# A nanobody against ClpA, one replacement pair at a time

The starting design was a nanobody modelled against a largely helical surface of ClpA, the ATP-binding subunit of the Clp protease, from Gammaproteobacteria.

Target: MLNKELESSLNNAFAQARDKRHEFMTVEHLLLALLDNQSAQDALKACGANLDVIRQELDVFIEQTTPLIAVDDTTRETQPTLSFQRVLQRAVFHVQSSGRNEVSGANVLVAIFSEQESHAAYLLKKNDVSRLDIVNYISHGITKTPKDEPSELFGNTETAEEVSQEDKLENFAN

Starting binder: EVQLVESGGGLVQAGGSLRLSCVASGITSSDNELAWYRQPPGNERDWVATIDTRRTLYADSVKGRFTVSRDNAKNTLYLQMNSLEPEDTATYYCWDYDDMIWGQGTLVTVSS

Numbering runs sequentially along each chain, not by an antibody scheme. The binder's CDR3 lay across target R90, F93, H94 and R131, while CDR2 followed the target helix from L132 to H140. The framework joined in, with W47 against target V135 and S139, and Y37 and W102 against target H94.

All structures and outcomes here were computed, and none was measured in a laboratory. Each step altered the best design so far, called the parent.

## The H140 edge and the neighbouring loops

Step 1 was A59L+D98H. Binder A59 grazed target H140, while D98 hydrogen-bonded to target R90 and S114 and formed a salt bridge with R131. Once the pair was introduced, the predicted interaction strengthened, and this design became the parent. L59 rested against target H140, whereas H98 only brushed target Q116 in a shifted pose. Leucine's longer reach may have outweighed the lost polar contacts, but neither replacement was tested alone.

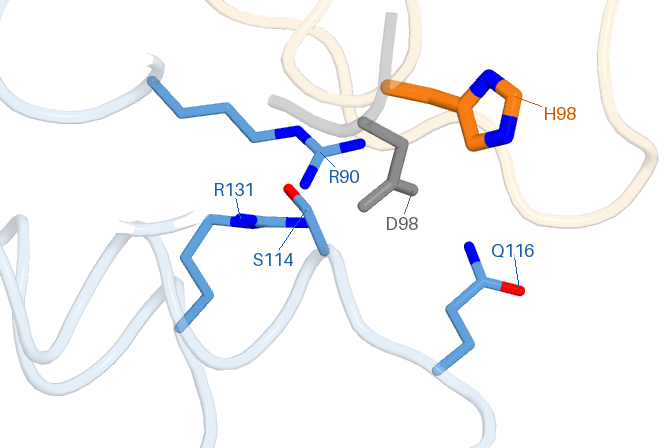
D98H beside target R90, S114, Q116 and R131, with the old side chain gray, the new one orange and the target's residues blue. Only one of the repeated predictions is pictured each time, with dashes for its possible hydrogen bonds; the text goes by what most predictions agree on, which may be fewer bonds.

Step 2 was R54L+Y58W. Binder R54 had no steady partner, and Y58 skimmed target N136 and H140. When these went into the binder, predicted affinity fell sharply. The pose moved, with L54 still free and W58 skimming target N136. These contacts did not explain so large a loss.

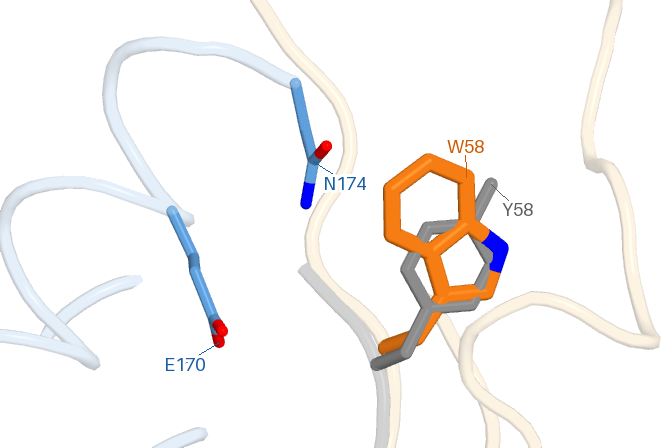
Y58W with target E170 and N174.

Step 3 examined R55N+L57F. Binder R55 hydrogen-bonded to target S130 and paired with D133, while L57 lay against target L132 and N136. Predicted binding was greatly diminished, and no reliable pose emerged. Asparagine cannot preserve a salt bridge, and phenylalanine may have crowded the helix.

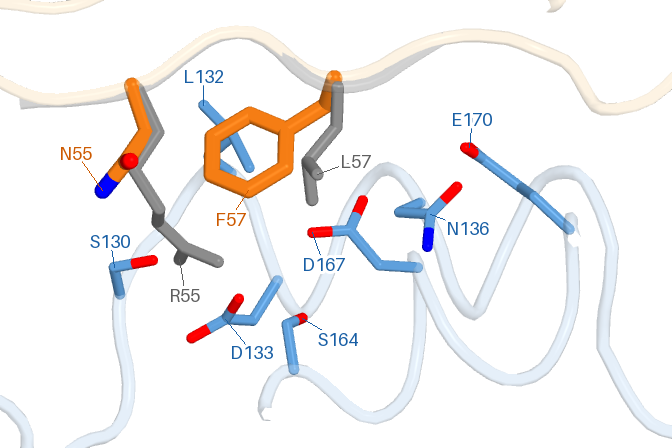
R55N+L57F, overlaid on the earlier pose, with target S130, L132, D133 and N136.

## CDR3 and the surface from H94 to R131

Step 4 was L59I+Y97L. Binder L59 contacted target H140, and Y97 leaned on target R131. Once both were introduced, the modelled interaction weakened greatly, leaving the binder's placement uncertain. A flat ring can lie along an arginine in a way that leucine probably could not reproduce.

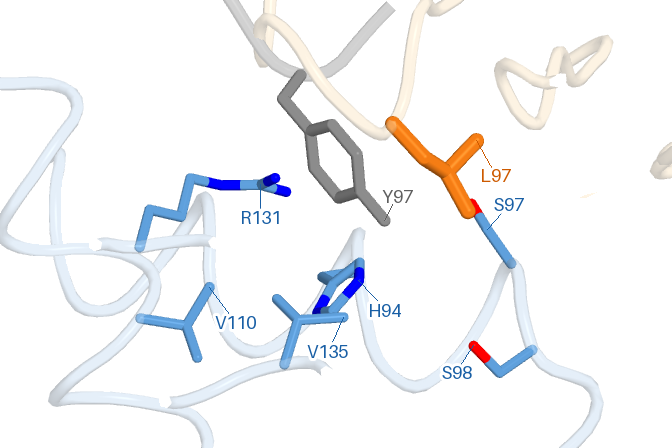
Y97L among target H94, V110, R131 and V135.

Step 5 was Y97F+M100K. Binder Y97 met target R131, and M100 covered target R90 and F93. When these were put in, expected affinity dropped steeply, with no trustworthy pose to inspect. Losing the tyrosine hydroxyl may have mattered, as may placing a positive lysine beside target R90.

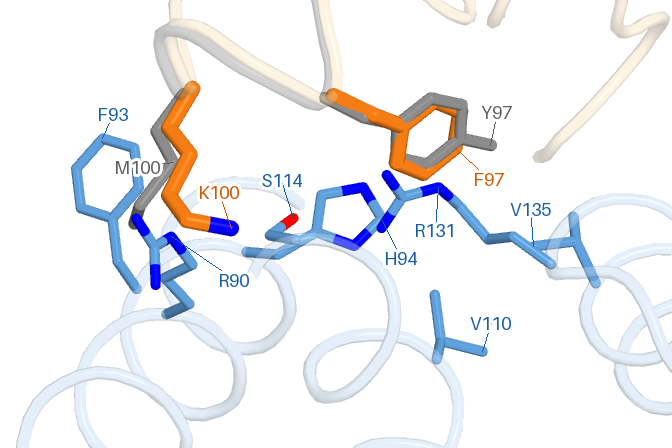
Y97F+M100K, overlaid on the earlier pose, with target R90, F93, S114 and R131.

Step 6 examined I51V+Y97G. Binder I51 lightly touched target L132, and Y97 lay along target R131. Computed binding was much diminished, and the complex could not be placed with confidence. Glycine removes the ring and loosens the backbone, a plausible cause, though I51V may have contributed.

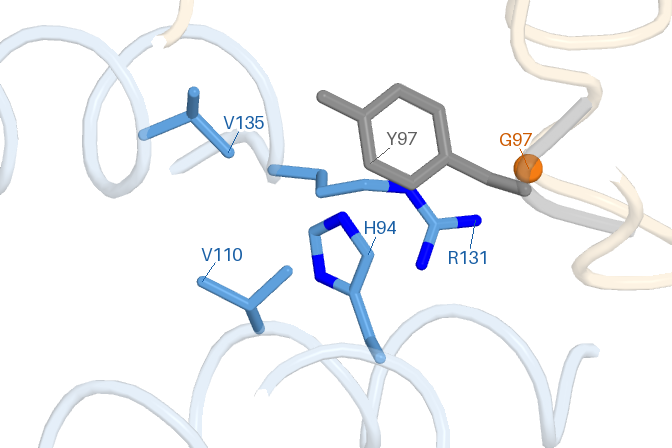
Y97G, overlaid on the earlier pose, with target H94, V110, R131 and V135.

## The F93–H94 patch and the L132 helix

Step 7 was Y58N+W95Q. Binder Y58 grazed target N136 and H140, while W95 pressed against target F93 and H94. Once the pair was introduced, the predicted interaction weakened severely, and no dependable pose remained. Glutamine probably could not cover two target rings as the broad indole had.

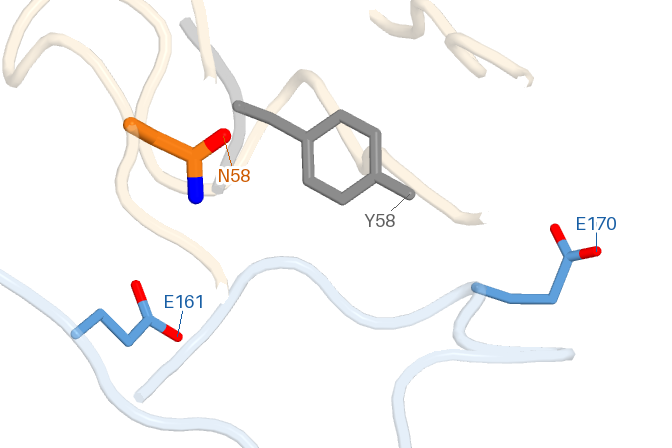
Y58N with target E161 and E170.

Step 8 was D52F+L57I. Both binder residues touched target L132, and L57 also reached target N136. When these entered the binder, predicted affinity fell far, and the geometry was unresolved. Although target L132 is hydrophobic, a bulky ring or a β-branched side chain may have been the wrong shape beside it.

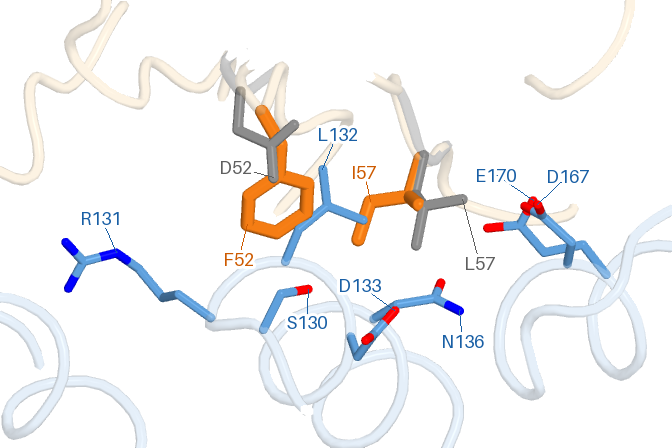
D52F+L57I, overlaid on the earlier pose, with target R131, L132, D133 and N136.

Step 9 examined Y58L+W95E. Binder Y58 sat at the fringe of target N136 and H140, and W95 covered target F93 and H94. Modelled binding was greatly diminished. In a shifted pose, L58 brushed target H140 and E95 hydrogen-bonded to target H94, against which binder W102 no longer rested. A hydrogen bond was apparently a poor exchange for aromatic packing, though position 58 had changed too.

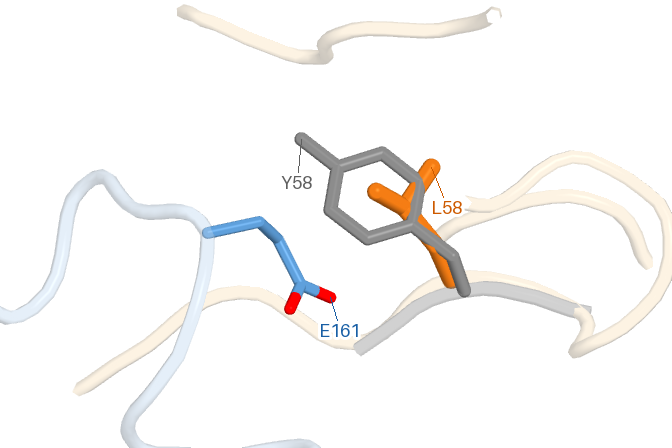
Y58L with target E161, the old binder overlaid on the new pose.

## The contacts at H140, S114 and R90

Step 10 was L59A+H98N. Binder L59 lay against target H140, and H98 just reached target Q116. Once these were introduced, the predicted interaction persisted about unaltered, and the parent was kept. A59 only grazed target S139, but N98 hydrogen-bonded to target R90, S114 and R131. A gain in one loop may have offset a loss in the other.

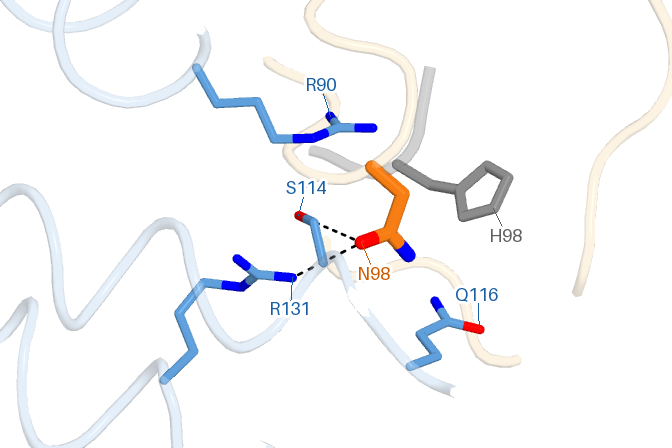
H98N with target R90, S114, Q116 and R131.

Step 11 was D31S+L59M. Binder D31 had no lasting target contact, while L59 met target H140. When both were put in, computed affinity fell sharply. Neither new residue held a steady contact, and binder D60 lost its backbone hydrogen bond to target H140 as the pose moved. Flexible methionine may have supported this edge poorly, although D31S could share the blame.

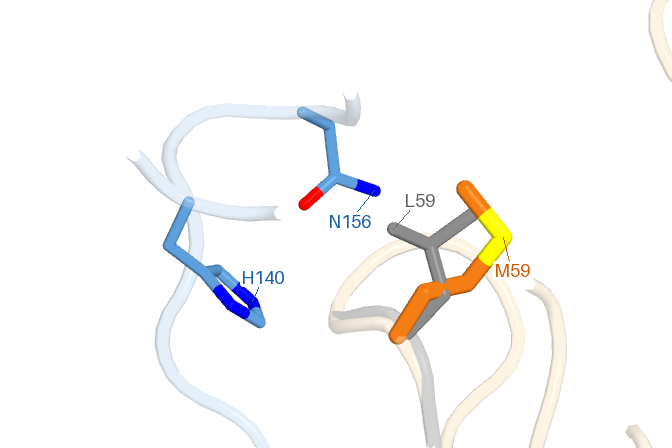
L59M with target H140 and N156, the old binder overlaid on the new pose.

Step 12 examined D52H+Y97W. Binder D52 adjoined target L132, and Y97 adjoined target R131. Predicted binding was strongly diminished. H52 still met target L132, and W97 spread over target H94, V110 and R131, so their contacts did not explain the decline. The larger side chains may have forced the accompanying shift in pose.

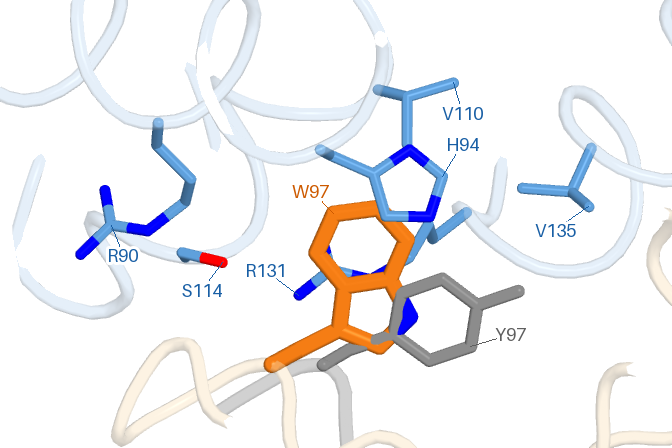
Y97W among target H94, V110, R131 and V135.

Step 13 was H98D+M100V. Binder H98 brushed target Q116, and M100 rested on target R90 and F93. Once the pair was introduced, the modelled interaction strengthened, making this the new parent. The restored D98 bonded to target S114 and R131, and V100 kept methionine's partners. Binder Y97 regained target V110 and its backbone hydrogen bond to S114, and W102 regained target F93. Compact valine and the recovered salt bridge may together have seated CDR3 better.

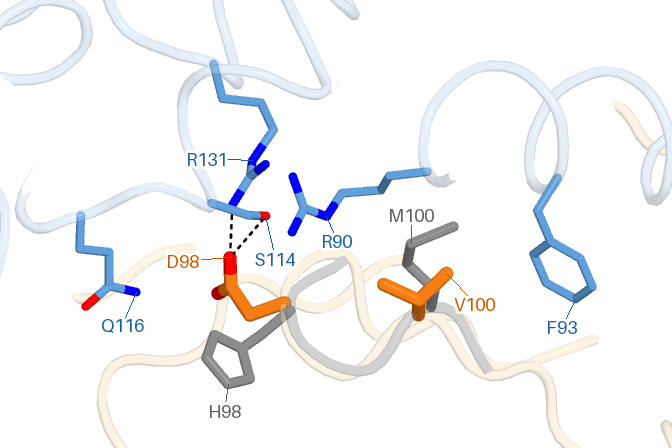
H98D+M100V with target R90, F93, S114 and R131, the old binder overlaid on the new pose.

## CDR2 along L132, D133 and N136

Step 14 was R54S+R55Y. Binder R54 lacked a steady partner, while R55 bonded to target S130 and D133. When these were put in, predicted affinity plunged, and no credible pose was found. As in step 3, removing the positive charge facing target D133 was a likely cost.

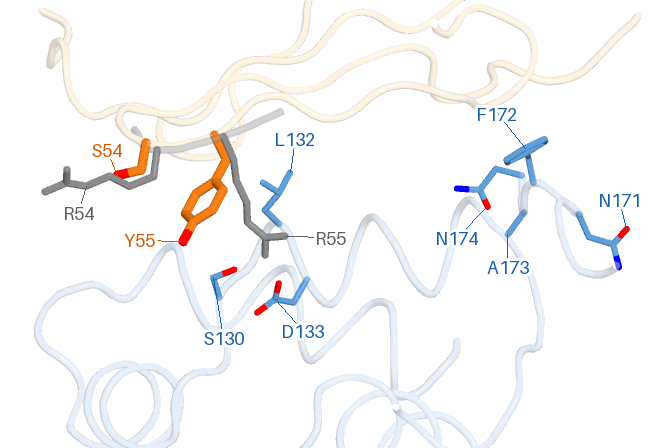
R54S+R55Y with target S130, L132, D133 and F172.

Step 15 examined D52N+V100T. Binder D52 contacted target L132, and V100 contacted target R90 and F93. Expected binding was greatly diminished. T100 kept its partners, but N52 scarcely reached target L132, and the shifted binder lost W47's packing with target N136 and L59's with target H140. Either the missing charge or a hydroxyl beside target F93 may have unsettled the fit.

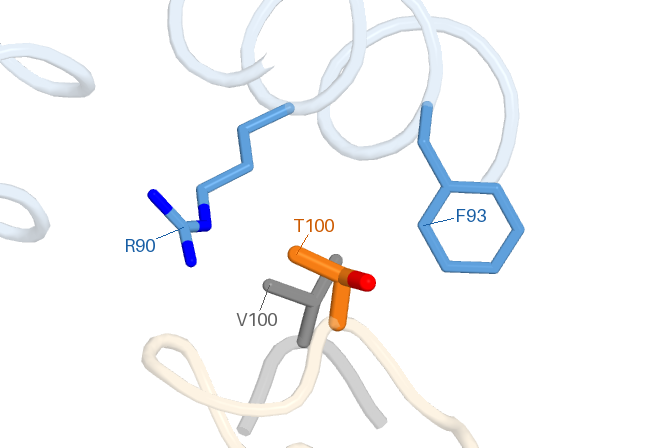
V100T with target R90 and F93.

Step 16 was T53S+L59I. Binder T53 grazed target F172, and L59 leaned on target H140. Once both were introduced, the computed interaction remained much the same, and the parent stayed. S53 had no steady contact, while I59 lay against target S139 and H140. Isoleucine thus seemed acceptable here, pointing to Y97L as the likelier problem in step 4.

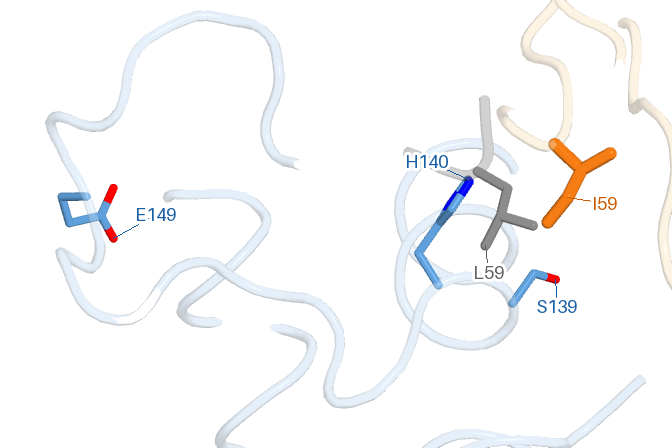
L59I with target S139, H140 and E149.

Step 17 was R54N+L57Y. Binder R54 held no stable contact, and L57 rested on target L132 and N136. When the pair went in, predicted affinity fell steeply. Y57 kept those partners and added a hydrogen bond to target D133, but binder D60 lost its backbone bond to target H140. The ring may have levered the binder aside, though an indirect role for R54 remained possible.

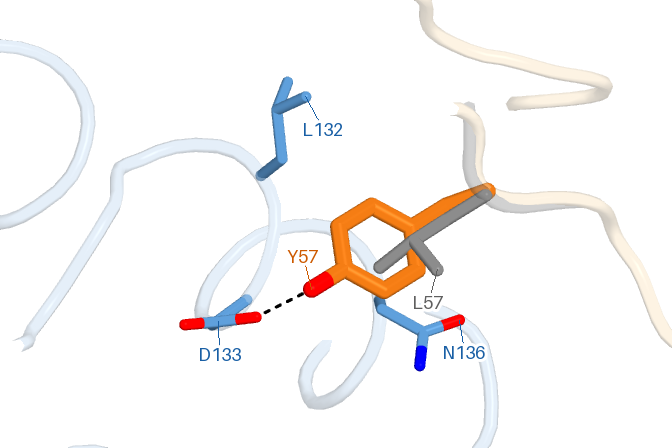
L57Y with target L132, D133 and N136, the old binder overlaid on the new pose.

Step 18 examined E33W+L57Y. Binder E33 formed a salt bridge with target R131, and L57 touched target L132 and N136. Modelled binding was severely diminished, with no convincing arrangement of the complex. The lost charge pair probably compounded the extra bulk at position 57.

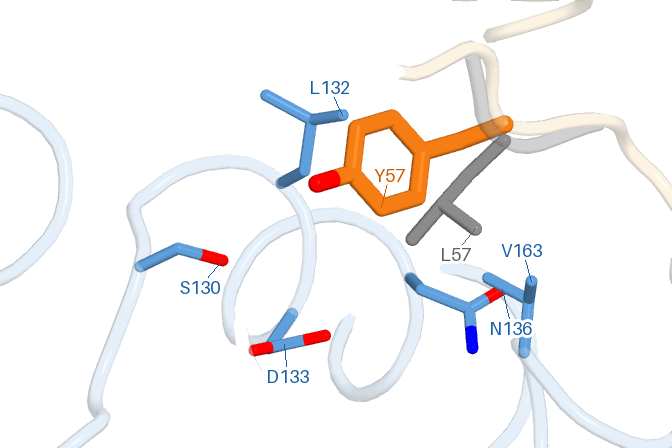
L57Y, overlaid on the earlier pose, with target L132, D133 and N136.

## The whole interface

The best design came from step 13 and was predicted to bind far better than the start. It carried A59L+M100V, position 98 having returned to aspartate.

Final binder: EVQLVESGGGLVQAGGSLRLSCVASGITSSDNELAWYRQPPGNERDWVATIDTRRTLYLDSVKGRFTVSRDNAKNTLYLQMNSLEPEDTATYYCWDYDDVIWGQGTLVTVSS

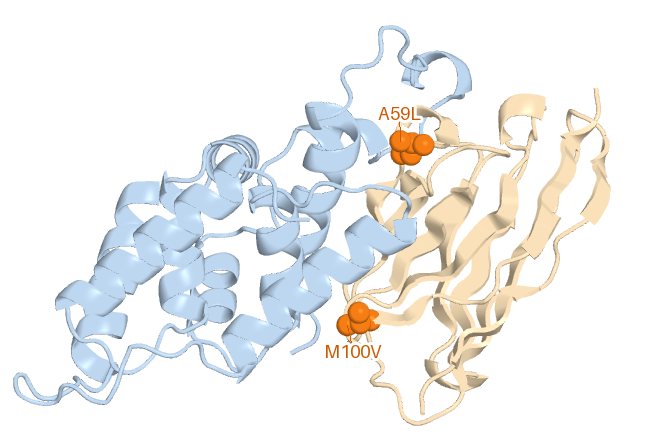
The final complex, with the target pale blue, the binder pale orange and side chains differing from the start as orange spheres.

Because replacements came in pairs, preferences at single positions remained inferences. The predictions favoured aromatic binder residues at the centre: W95 against target F93 and H94, beside the unvaried Y37 and W102, and Y97 against target V110, R131 and V135. Around them they favoured moderate aliphatic side chains: L57 on target L132 and N136, leucine or isoleucine at 59 on target H140, and V100 on target R90 and F93.

They also favoured keeping binder D52 beside target L132, R55 opposite target D133, and E33 opposite target R131. At binder position 98, aspartate or asparagine could each bond to target S114 and R131. They disfavoured designs that added rings at 52 or 57, put polar side chains at 95 or 100, or replaced Y97. Even binder R54 and Y58, with little target contact, were changed only in designs predicted to bind far worse.